The target was the chemotaxis protein CheW from Marivita, or possibly one domain of it.

Target sequence: MTHNTLTNILTFRLGTEKLAIPAEYLREILEMVPVTRVPQASSFATGLINVRGVVVPLTDLRVALQIPRTAPTEDTRVLVLEIMLGEEKSTVAVLADQVEEVTTISRKEIGDVPPVGSPWPPEFVLGVGQLREEFVMLPDLQTIFKTYSAADAAKEKVAA

Starting minibinder: MEIIRDRETGIIYVVYDGRELRRRKDVTIPDPETDEEYLPSELDEYVERERAKGVRVILIDIR

A model of the two together, with the target as the first chain:
Amino acid sequence: MTHNTLTNILTFRLGTEKLAIPAEYLREILEMVPVTRVPQASSFATGLINVRGVVVPLTDLRVALQIPRTAPTEDTRVLVLEIMLGEEKSTVAVLADQVEEVTTISRKEIGDVPPVGSPWPPEFVLGVGQLREEFVMLPDLQTIFKTYSAADAAKEKVAA
Amino acid sequence: MEIIRDRETGIIYVVYDGRELRRRKDVTIPDPETDEEYLPSELDEYVERERAKGVRVILIDIR
């Protein structure tokens, strides 16, 4: 007998927004580390970090999600993720203003983003759920990274 | 703080509060499925043992 599927999620903050990603995407969580800036850095992809000898791009989801950016604090964390981009698994890093918890959410608790009044671009959101009376937003990481990778490639062609 | 098993993926999540573990050495991390509890000093051995079985283990320090 199979129960309804529960998904393990990591919750974190970007500004005042509570977000969740599948916990299985996580490789590790780091404190803020030195960022190597690159000549063609963008607001989304601000630089590179060294994760135990591996060079990983550091990105800021607040850019895609239209969330005001703030300076790093002692609570700032770097989420090192493995996600599928197209047919290849990629290691990327995202900023979190604060990490909160690992918990579960039922698929029944996840609804569509309202078409009107939503503060986020709807193409970058998989859905909105509720945890203990608090809304949580599930970003579409794959679509975000695909969109901003394509934009960066177009900038490279122009610069060249 | 606890050990969480994802039955669909087989992944084990070791979720802990690093500030609490640094403050108190007598706090344990429970595994609700086995009723065992682990001291912070025992976590490395636990993780190595599970990884030796081919299990993906992800450590999550929430604070």

Every structure and outcome here came from computer prediction, and none from a laboratory measurement.

## Variant 1: E50→Q, V55→I, R56→P

We began with three swaps in the binder. E50, in the second helix, and V55, in a loop, had no lasting contact with CheW, while loop residue R56 hydrogen-bonded to the backbone of target E24 and L26.

The variant was a poorer predicted binder and could not be placed reliably on the target. Proline cannot donate arginine's hydrogen bonds, which made it the likeliest culprit, though it was not tested alone.

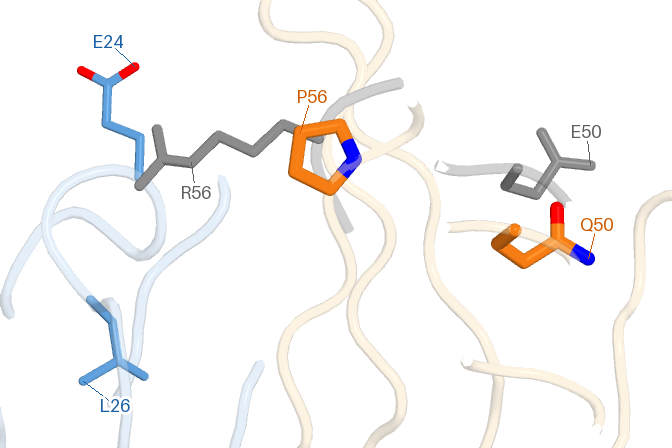
R56→P and E50→Q with target E24 and L26, showing old side chains in gray, new ones in orange and target residues in blue. The close-ups each come from a single predicted structure, whose polar contacts are dashed; the text goes by what most predictions agree on, which may be fewer bonds.

## Variant 2: Y13→I

Binder Y13, on the second strand, lay against target N8, A23 and E24 and hydrogen-bonded to the E24 backbone.

Putting isoleucine there was predicted to weaken binding, and the docking became uncertain. Isoleucine offers neither a broad ring nor a hydroxyl, and this patch probably needed at least one of them.

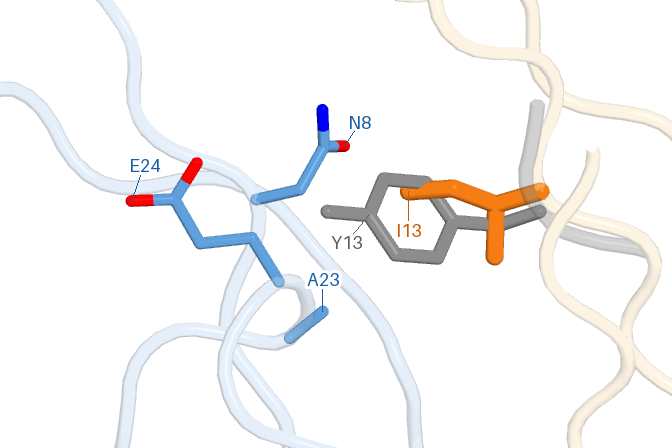
Y13→I beside target N8, A23 and E24.

## Variant 3: I60→A

On the binder's fifth strand, I60 rested against target L26 and V102.

Trimming it to alanine was predicted to be harmful, and no dependable complex emerged. A methyl group presumably could not reach far enough to cover those hydrophobic side chains.

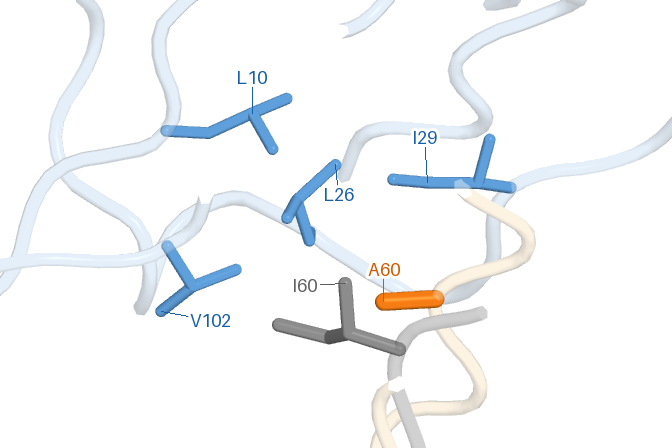
I60→A among target L10, L26, I29 and V102.

## Variant 4: E8→Y, I11→V, I58→L

Binder loop residue E8 only grazed target T5. On the strands, I11 leaned on target E24 and I58 on target L26.

Together the swaps gave a poorer predicted binder with no clear placement. Two were conservative, but even these reshape a packing surface, and we could not separate them from the bulky new tyrosine. We still held the starting design.

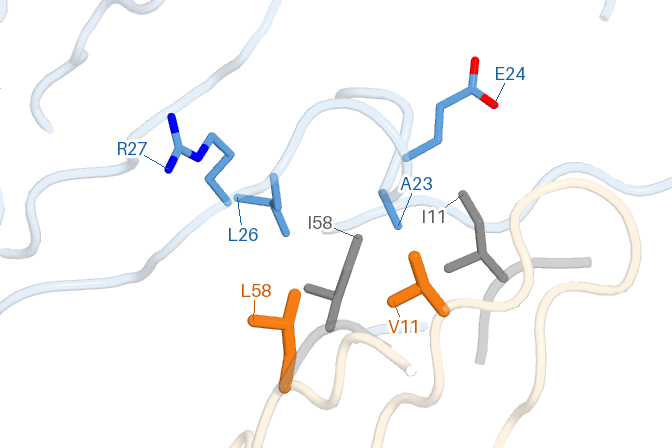
I58→L and I11→V near target A23, E24, L26 and R27.

## Variant 5: R5→H, I58→G, D61→N

Neither R5, on the binder's first strand, nor D61, on its fifth, held a steady contact. I58 was the residue resting on target L26.

This combination was predicted to strengthen binding, and it became the best design so far. H5 stayed out of contact, G58 brushed target L26 and R27, and N61 brushed target I29 and V99. The interesting gains lay elsewhere. Binder R22 and D44 formed salt bridges with target E31 and R52, respectively, and binder R51 hydrogen-bonded to the backbone of target R27. Removing the side chain at 58 may have let the binder settle closer, although the three swaps shared the credit.

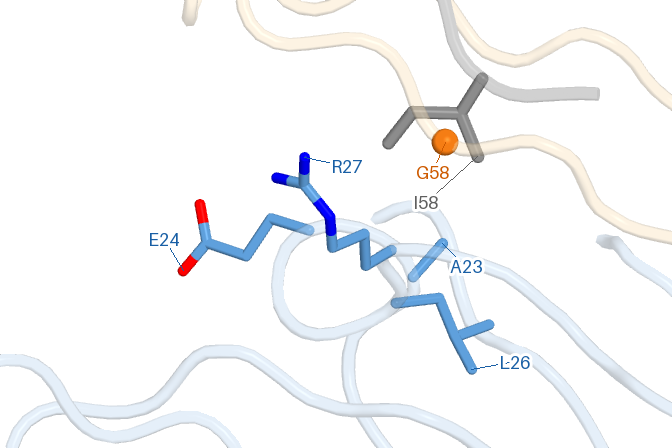
I58→G near target A23, E24, L26 and R27.

## Variant 6: E2→K

Next came a charge reversal on the binder's first strand, where E2 had no regular partner on CheW.

The result was a poorer predicted binder. K2 found no partner either, yet binder D44 lost its bridge to target R52, and binder R51 its bond to target R27. Local contacts did not explain this distant effect.

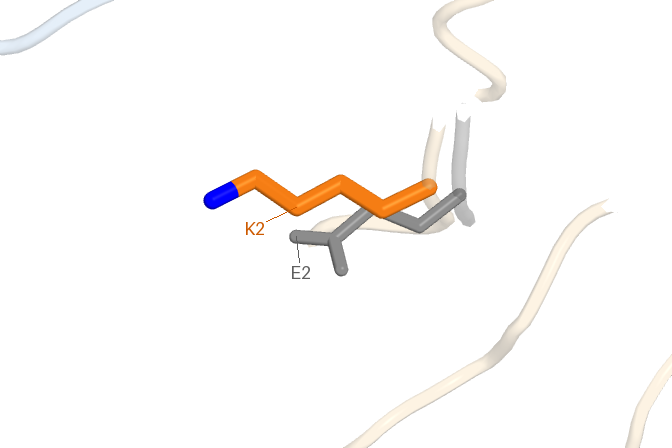
E2→K, with no target residue near enough to draw.

## Variant 7: R22→D, L59→F, R63→Q

Binder R22, in the first helix, bridged to target E31. L59 paired backbone to backbone with target R27 and I29, as neighboring strands do, and lay against target E28. At the binder's tail, R63 made a backbone hydrogen bond to target R77.

These swaps were predicted to weaken binding greatly, leaving no trustworthy arrangement. Aspartate could have repelled target E31, and phenylalanine could have crowded the strand pairing.

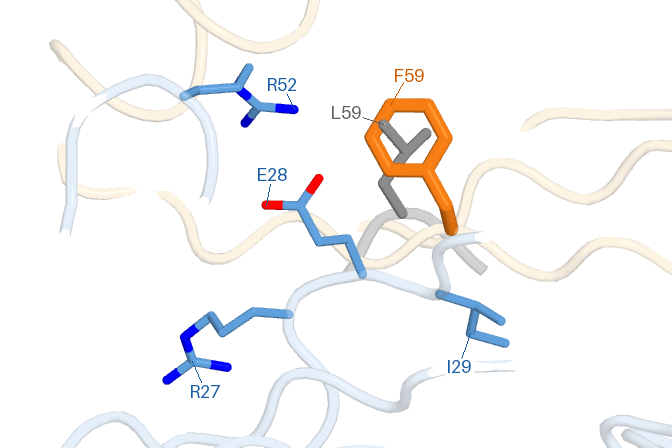
L59→F with target R27, E28, I29 and R52.

## Variant 8: Y13→K, G58→Q, I62→K

Binder Y13 covered target N8, A23 and E24, G58 skimmed target L26 and R27, and loop residue I62 sat against target V99.

The variant was a far poorer predicted binder, and its position was unresolved. Two packing residues had become charged while bulk returned to position 58, and any of these changes might have been costly.

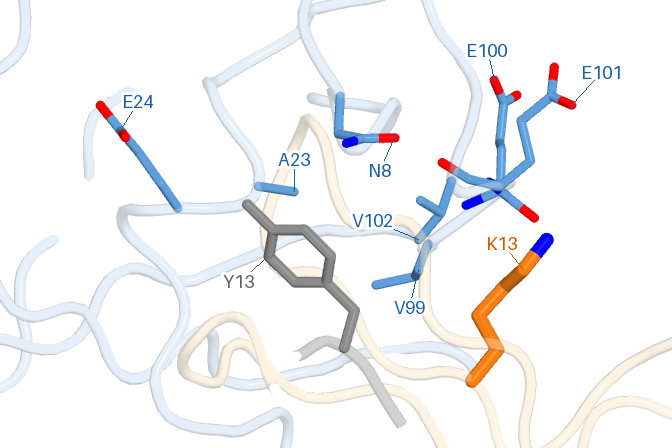
Y13→K, with the variant laid onto the earlier design's pose, near target N8, A23, E24 and V99 through V102.

## Variant 9: R51→L

From the binder's second helix, R51 lay along target R27 and hydrogen-bonded to its backbone, despite their shared positive charge.

Leucine was predicted to be very harmful. It made no lasting contact, and the binder also lost the D44 bridge to target R52 and the L59 packing on target E28, though its T9 gained packing on target E24. Arginine's reach and hydrogen bonding apparently outweighed the repulsion.

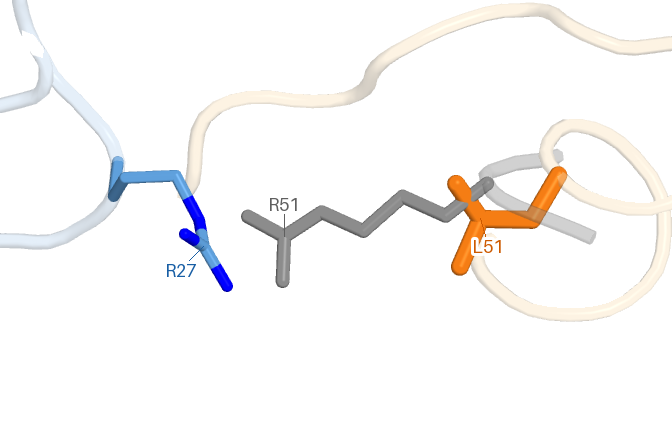
R51→L beside target R27.

## Variant 10: I11→L

This swap merely moved a branch on binder I11, which pressed against target E24.

Binding was predicted to weaken sharply. L11 still met target E24, now joined by binder T9, but binder D44 and R51 lost their bonds to target R52 and R27. Leucine's shape may have nudged the binder enough to disturb those distant pairs.

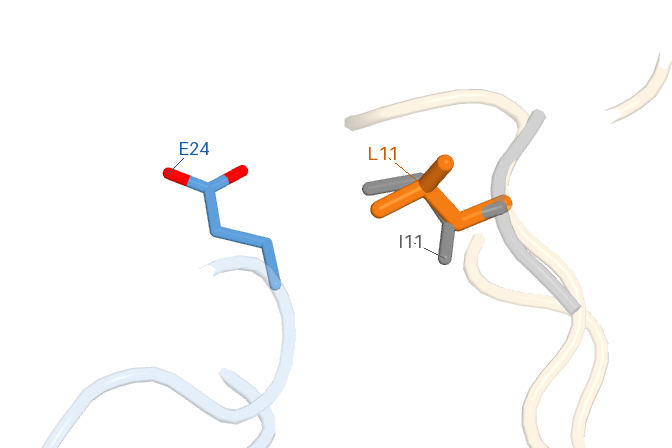
I11→L beside target E24.

## Variant 11: Y13→K, R19→L, N61→Y

Besides Y13 on its patch around target E24, this variant changed binder R19 and N61. R19, in the first helix, bridged to target D75 and bonded to the backbone of target E74, close to the positive target R77. N61 lightly touched target I29 and V99.

It was a much poorer predicted binder, with no convincing fit. Losing both the aromatic ring and a salt bridge offered a plausible explanation.

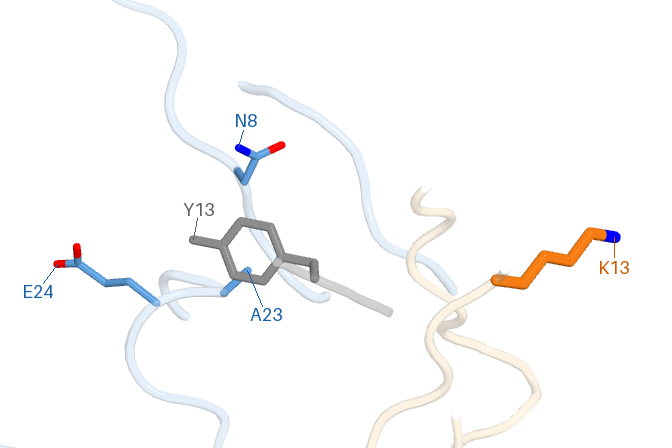
Y13→K, with the variant laid onto the earlier design's pose, beside target N8, A23 and E24.

## Variant 12: E8→K, R56→G, I60→M

Binder E8 grazed target T5, and R56 bonded to the backbone of target E24 while sitting near the like-charged target K89. Binder I60 nestled against target L26, I29 and V102.

The trio was predicted to be strongly harmful, and the complex could not be modelled with confidence. Glycine removed a side chain that reached the target, and flexible methionine may have fitted the hydrophobic patch less snugly.

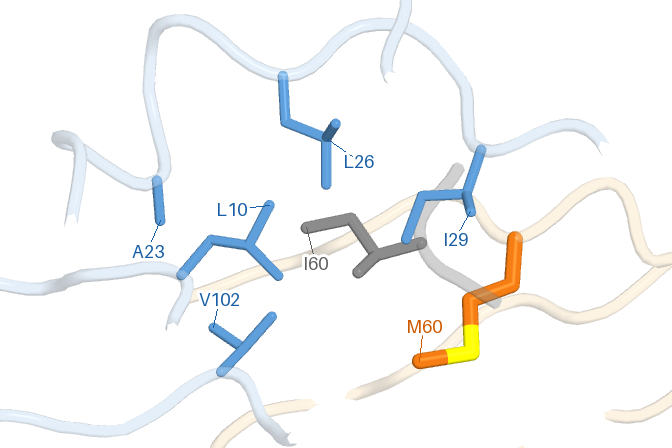
I60→M among target L10, A23, L26, I29 and V102.

## Variant 13: E8→N, T9→F, Y13→F

Binder loop residues E8 and T9 made glancing contact with target T5 and E24, respectively. Y13 supplied both packing and a hydrogen bond to the backbone of target E24.

This was a far poorer predicted binder. Binder N8 lost touch with CheW, and F9 lay against target E24. F13 kept the tyrosine's packing but not its hydrogen bond. That suggested the hydroxyl mattered, although the large ring at 9 could also have been responsible.

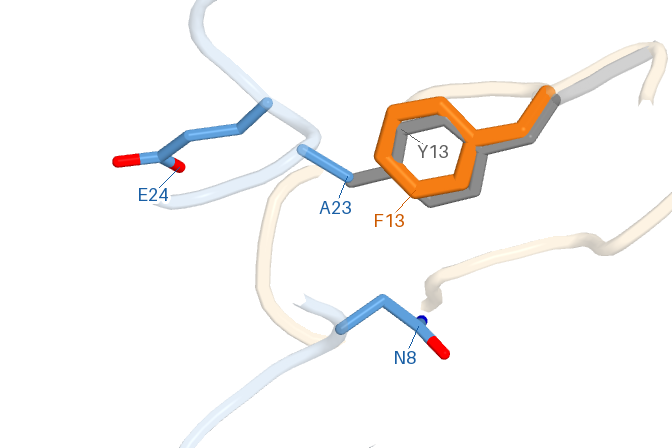
Y13→F beside target N8, A23 and E24.

## Variant 14: E2→K, T9→V, V15→L

Binder E2 had no steady contact, T9 just reached target E24, and V15, on the second strand, rested on target V102.

The swaps were predicted to be helpful, and we carried all three forward. V9 now packed against target E24 and L15 kept the contact with target V102, while binder I62 lost its packing on target V99. K2 remained out of contact. Since E2→K alone had been unfavorable, the gain probably came from one or both hydrophobic swaps.

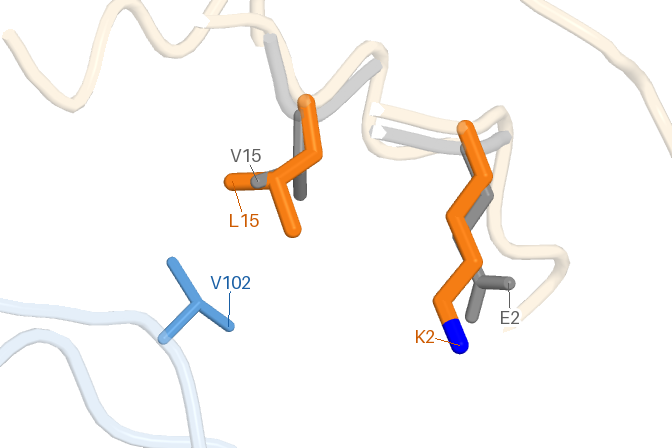
V15→L and E2→K, with target V102.

## Variant 15: R22→S

Here binder R22, the salt bridge partner of target E31, was changed on its own.

Serine was predicted to weaken binding substantially. Short and uncharged, it made no stable contact, and no other contact changes were noted. This was good evidence that the charge pair itself contributed.

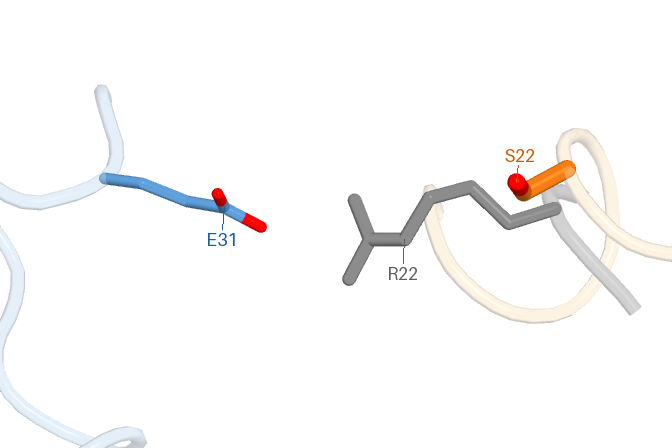
R22→S beside target E31.

## Variant 16: I11→A

We returned to binder I11, which still leaned on target E24.

With alanine, the design was a better predicted binder and became the best design so far. A11 hardly reached target E24, but binder R56 now packed there. Binder R51 no longer sat near the like-charged target R52, and binder L59 gave up its packing on target E28. Given the leucine result, position 11 seemed to be cramped, and a small side chain may have let its neighbors fit better.

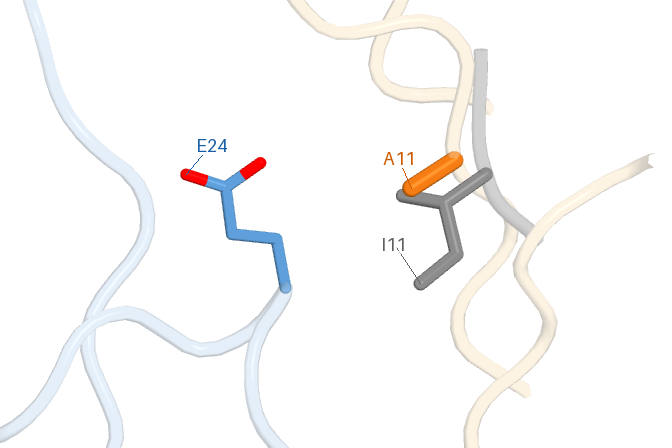
I11→A beside target E24.

## Variant 17: E8→D, L59→V, I62→A

Binder E8 brushed target T5, and I62 brushed target V99 and E100. L59 made the backbone pairing with target R27 and I29.

Shortening all three was predicted to be very harmful, and no reliable docking remained. Valine can form the same backbone bonds as leucine, so the contacts gave no clear explanation.

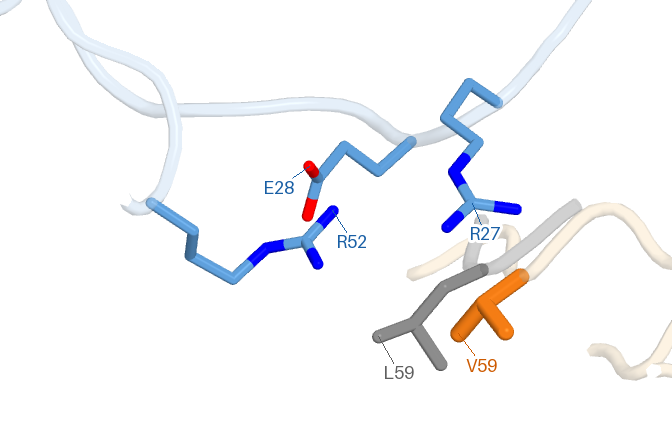
L59→V with target R27, E28 and R52.

## Variant 18: V9→T, G58→I, N61→D

These swaps restored three starting residues. Binder V9 had packed against target E24, G58 had skimmed target L26 and R27, and N61 had skimmed target I29 and V99.

The variant was a poorer predicted binder, and it sat differently on CheW. T9 only grazed target E24, and I58 pressed on target R27. D61 gained a salt bridge and a backbone hydrogen bond with target R77, but approached the negative target E31. Binder Y13 left target N8 and E24 for A23 and V102, and binder I4 also met V102. The new contacts apparently did not make up for the shift, perhaps caused by bulk at 58.

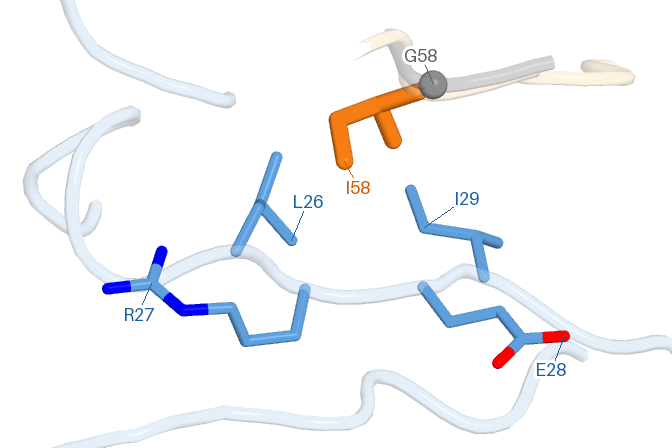
G58→I, with the old binder laid onto the new pose, beside target L26, R27, E28 and I29.

## Variant 19: V9→T, D44→N, R56→Q

Binder loop residues V9 and R56 both lay against target E24, while D44, in the second helix, bridged to target R52.

Binding was predicted to weaken greatly. Q56 kept the packing and even bonded to the backbone of target E24, but T9 and N44 were left with only faint contacts to target E24 and R52. The lost salt bridge was a likely cause, possibly along with the looser loop packing.

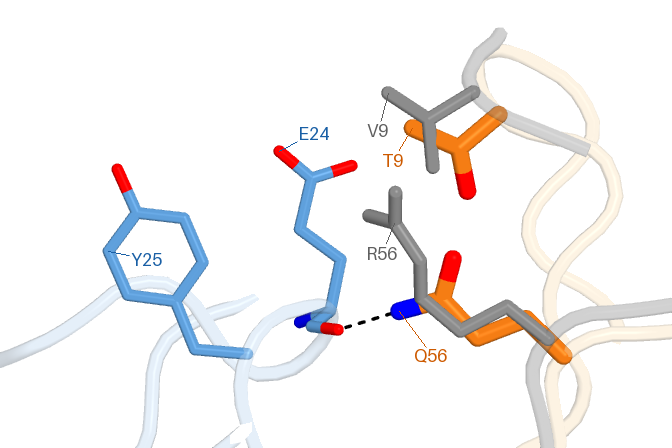
R56→Q and V9→T near target E24 and Y25.

## What CheW favored

The best design overall was variant 16, a far better predicted binder than the start, with a confidently modelled interface. It carried E2→K, R5→H, T9→V, I11→A, V15→L, I58→G and D61→N.

Final sequence: MKIIHDREVGAIYVLYDGRELRRRKDVTIPDPETDEEYLPSELDEYVERERAKGVRVGLINIR

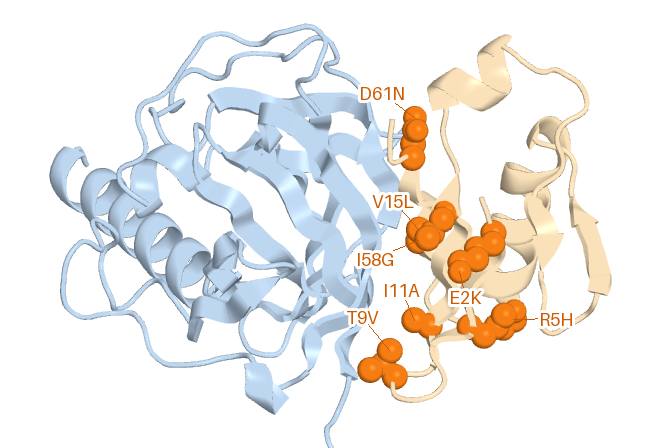
The final complex, with CheW in pale blue, the binder in pale orange and side chains that differ from the start as orange spheres.

The predictions favored a strand that paired with the backbone of target R27 and I29 through binder L59. Beside it, they favored hydrophobic side chains, with binder I60 on target L26, I29 and V102, and binder L15 on V102. Tyrosine suited binder position 13, where it covered target N8, A23 and E24 and bonded to the E24 backbone. Binder D6 hydrogen-bonded to target N8, and binder V9 and R56 packed against target E24.

Around that core, the favored design paired binder R22 with target E31, binder D44 with target R52 and binder R19 with target D75. It also kept binder R51, which reached the backbone of target R27. Single swaps supported the two arginines at 22 and 51, whereas D44 and R19 were changed only in combinations.

The predictions argued against removing those charges, replacing binder Y13 or shrinking binder I60. They also favored leaving room, with alanine at binder position 11 and, less certainly, glycine at 58, where larger side chains touched CheW more but seemed to hinder the fit of the rest.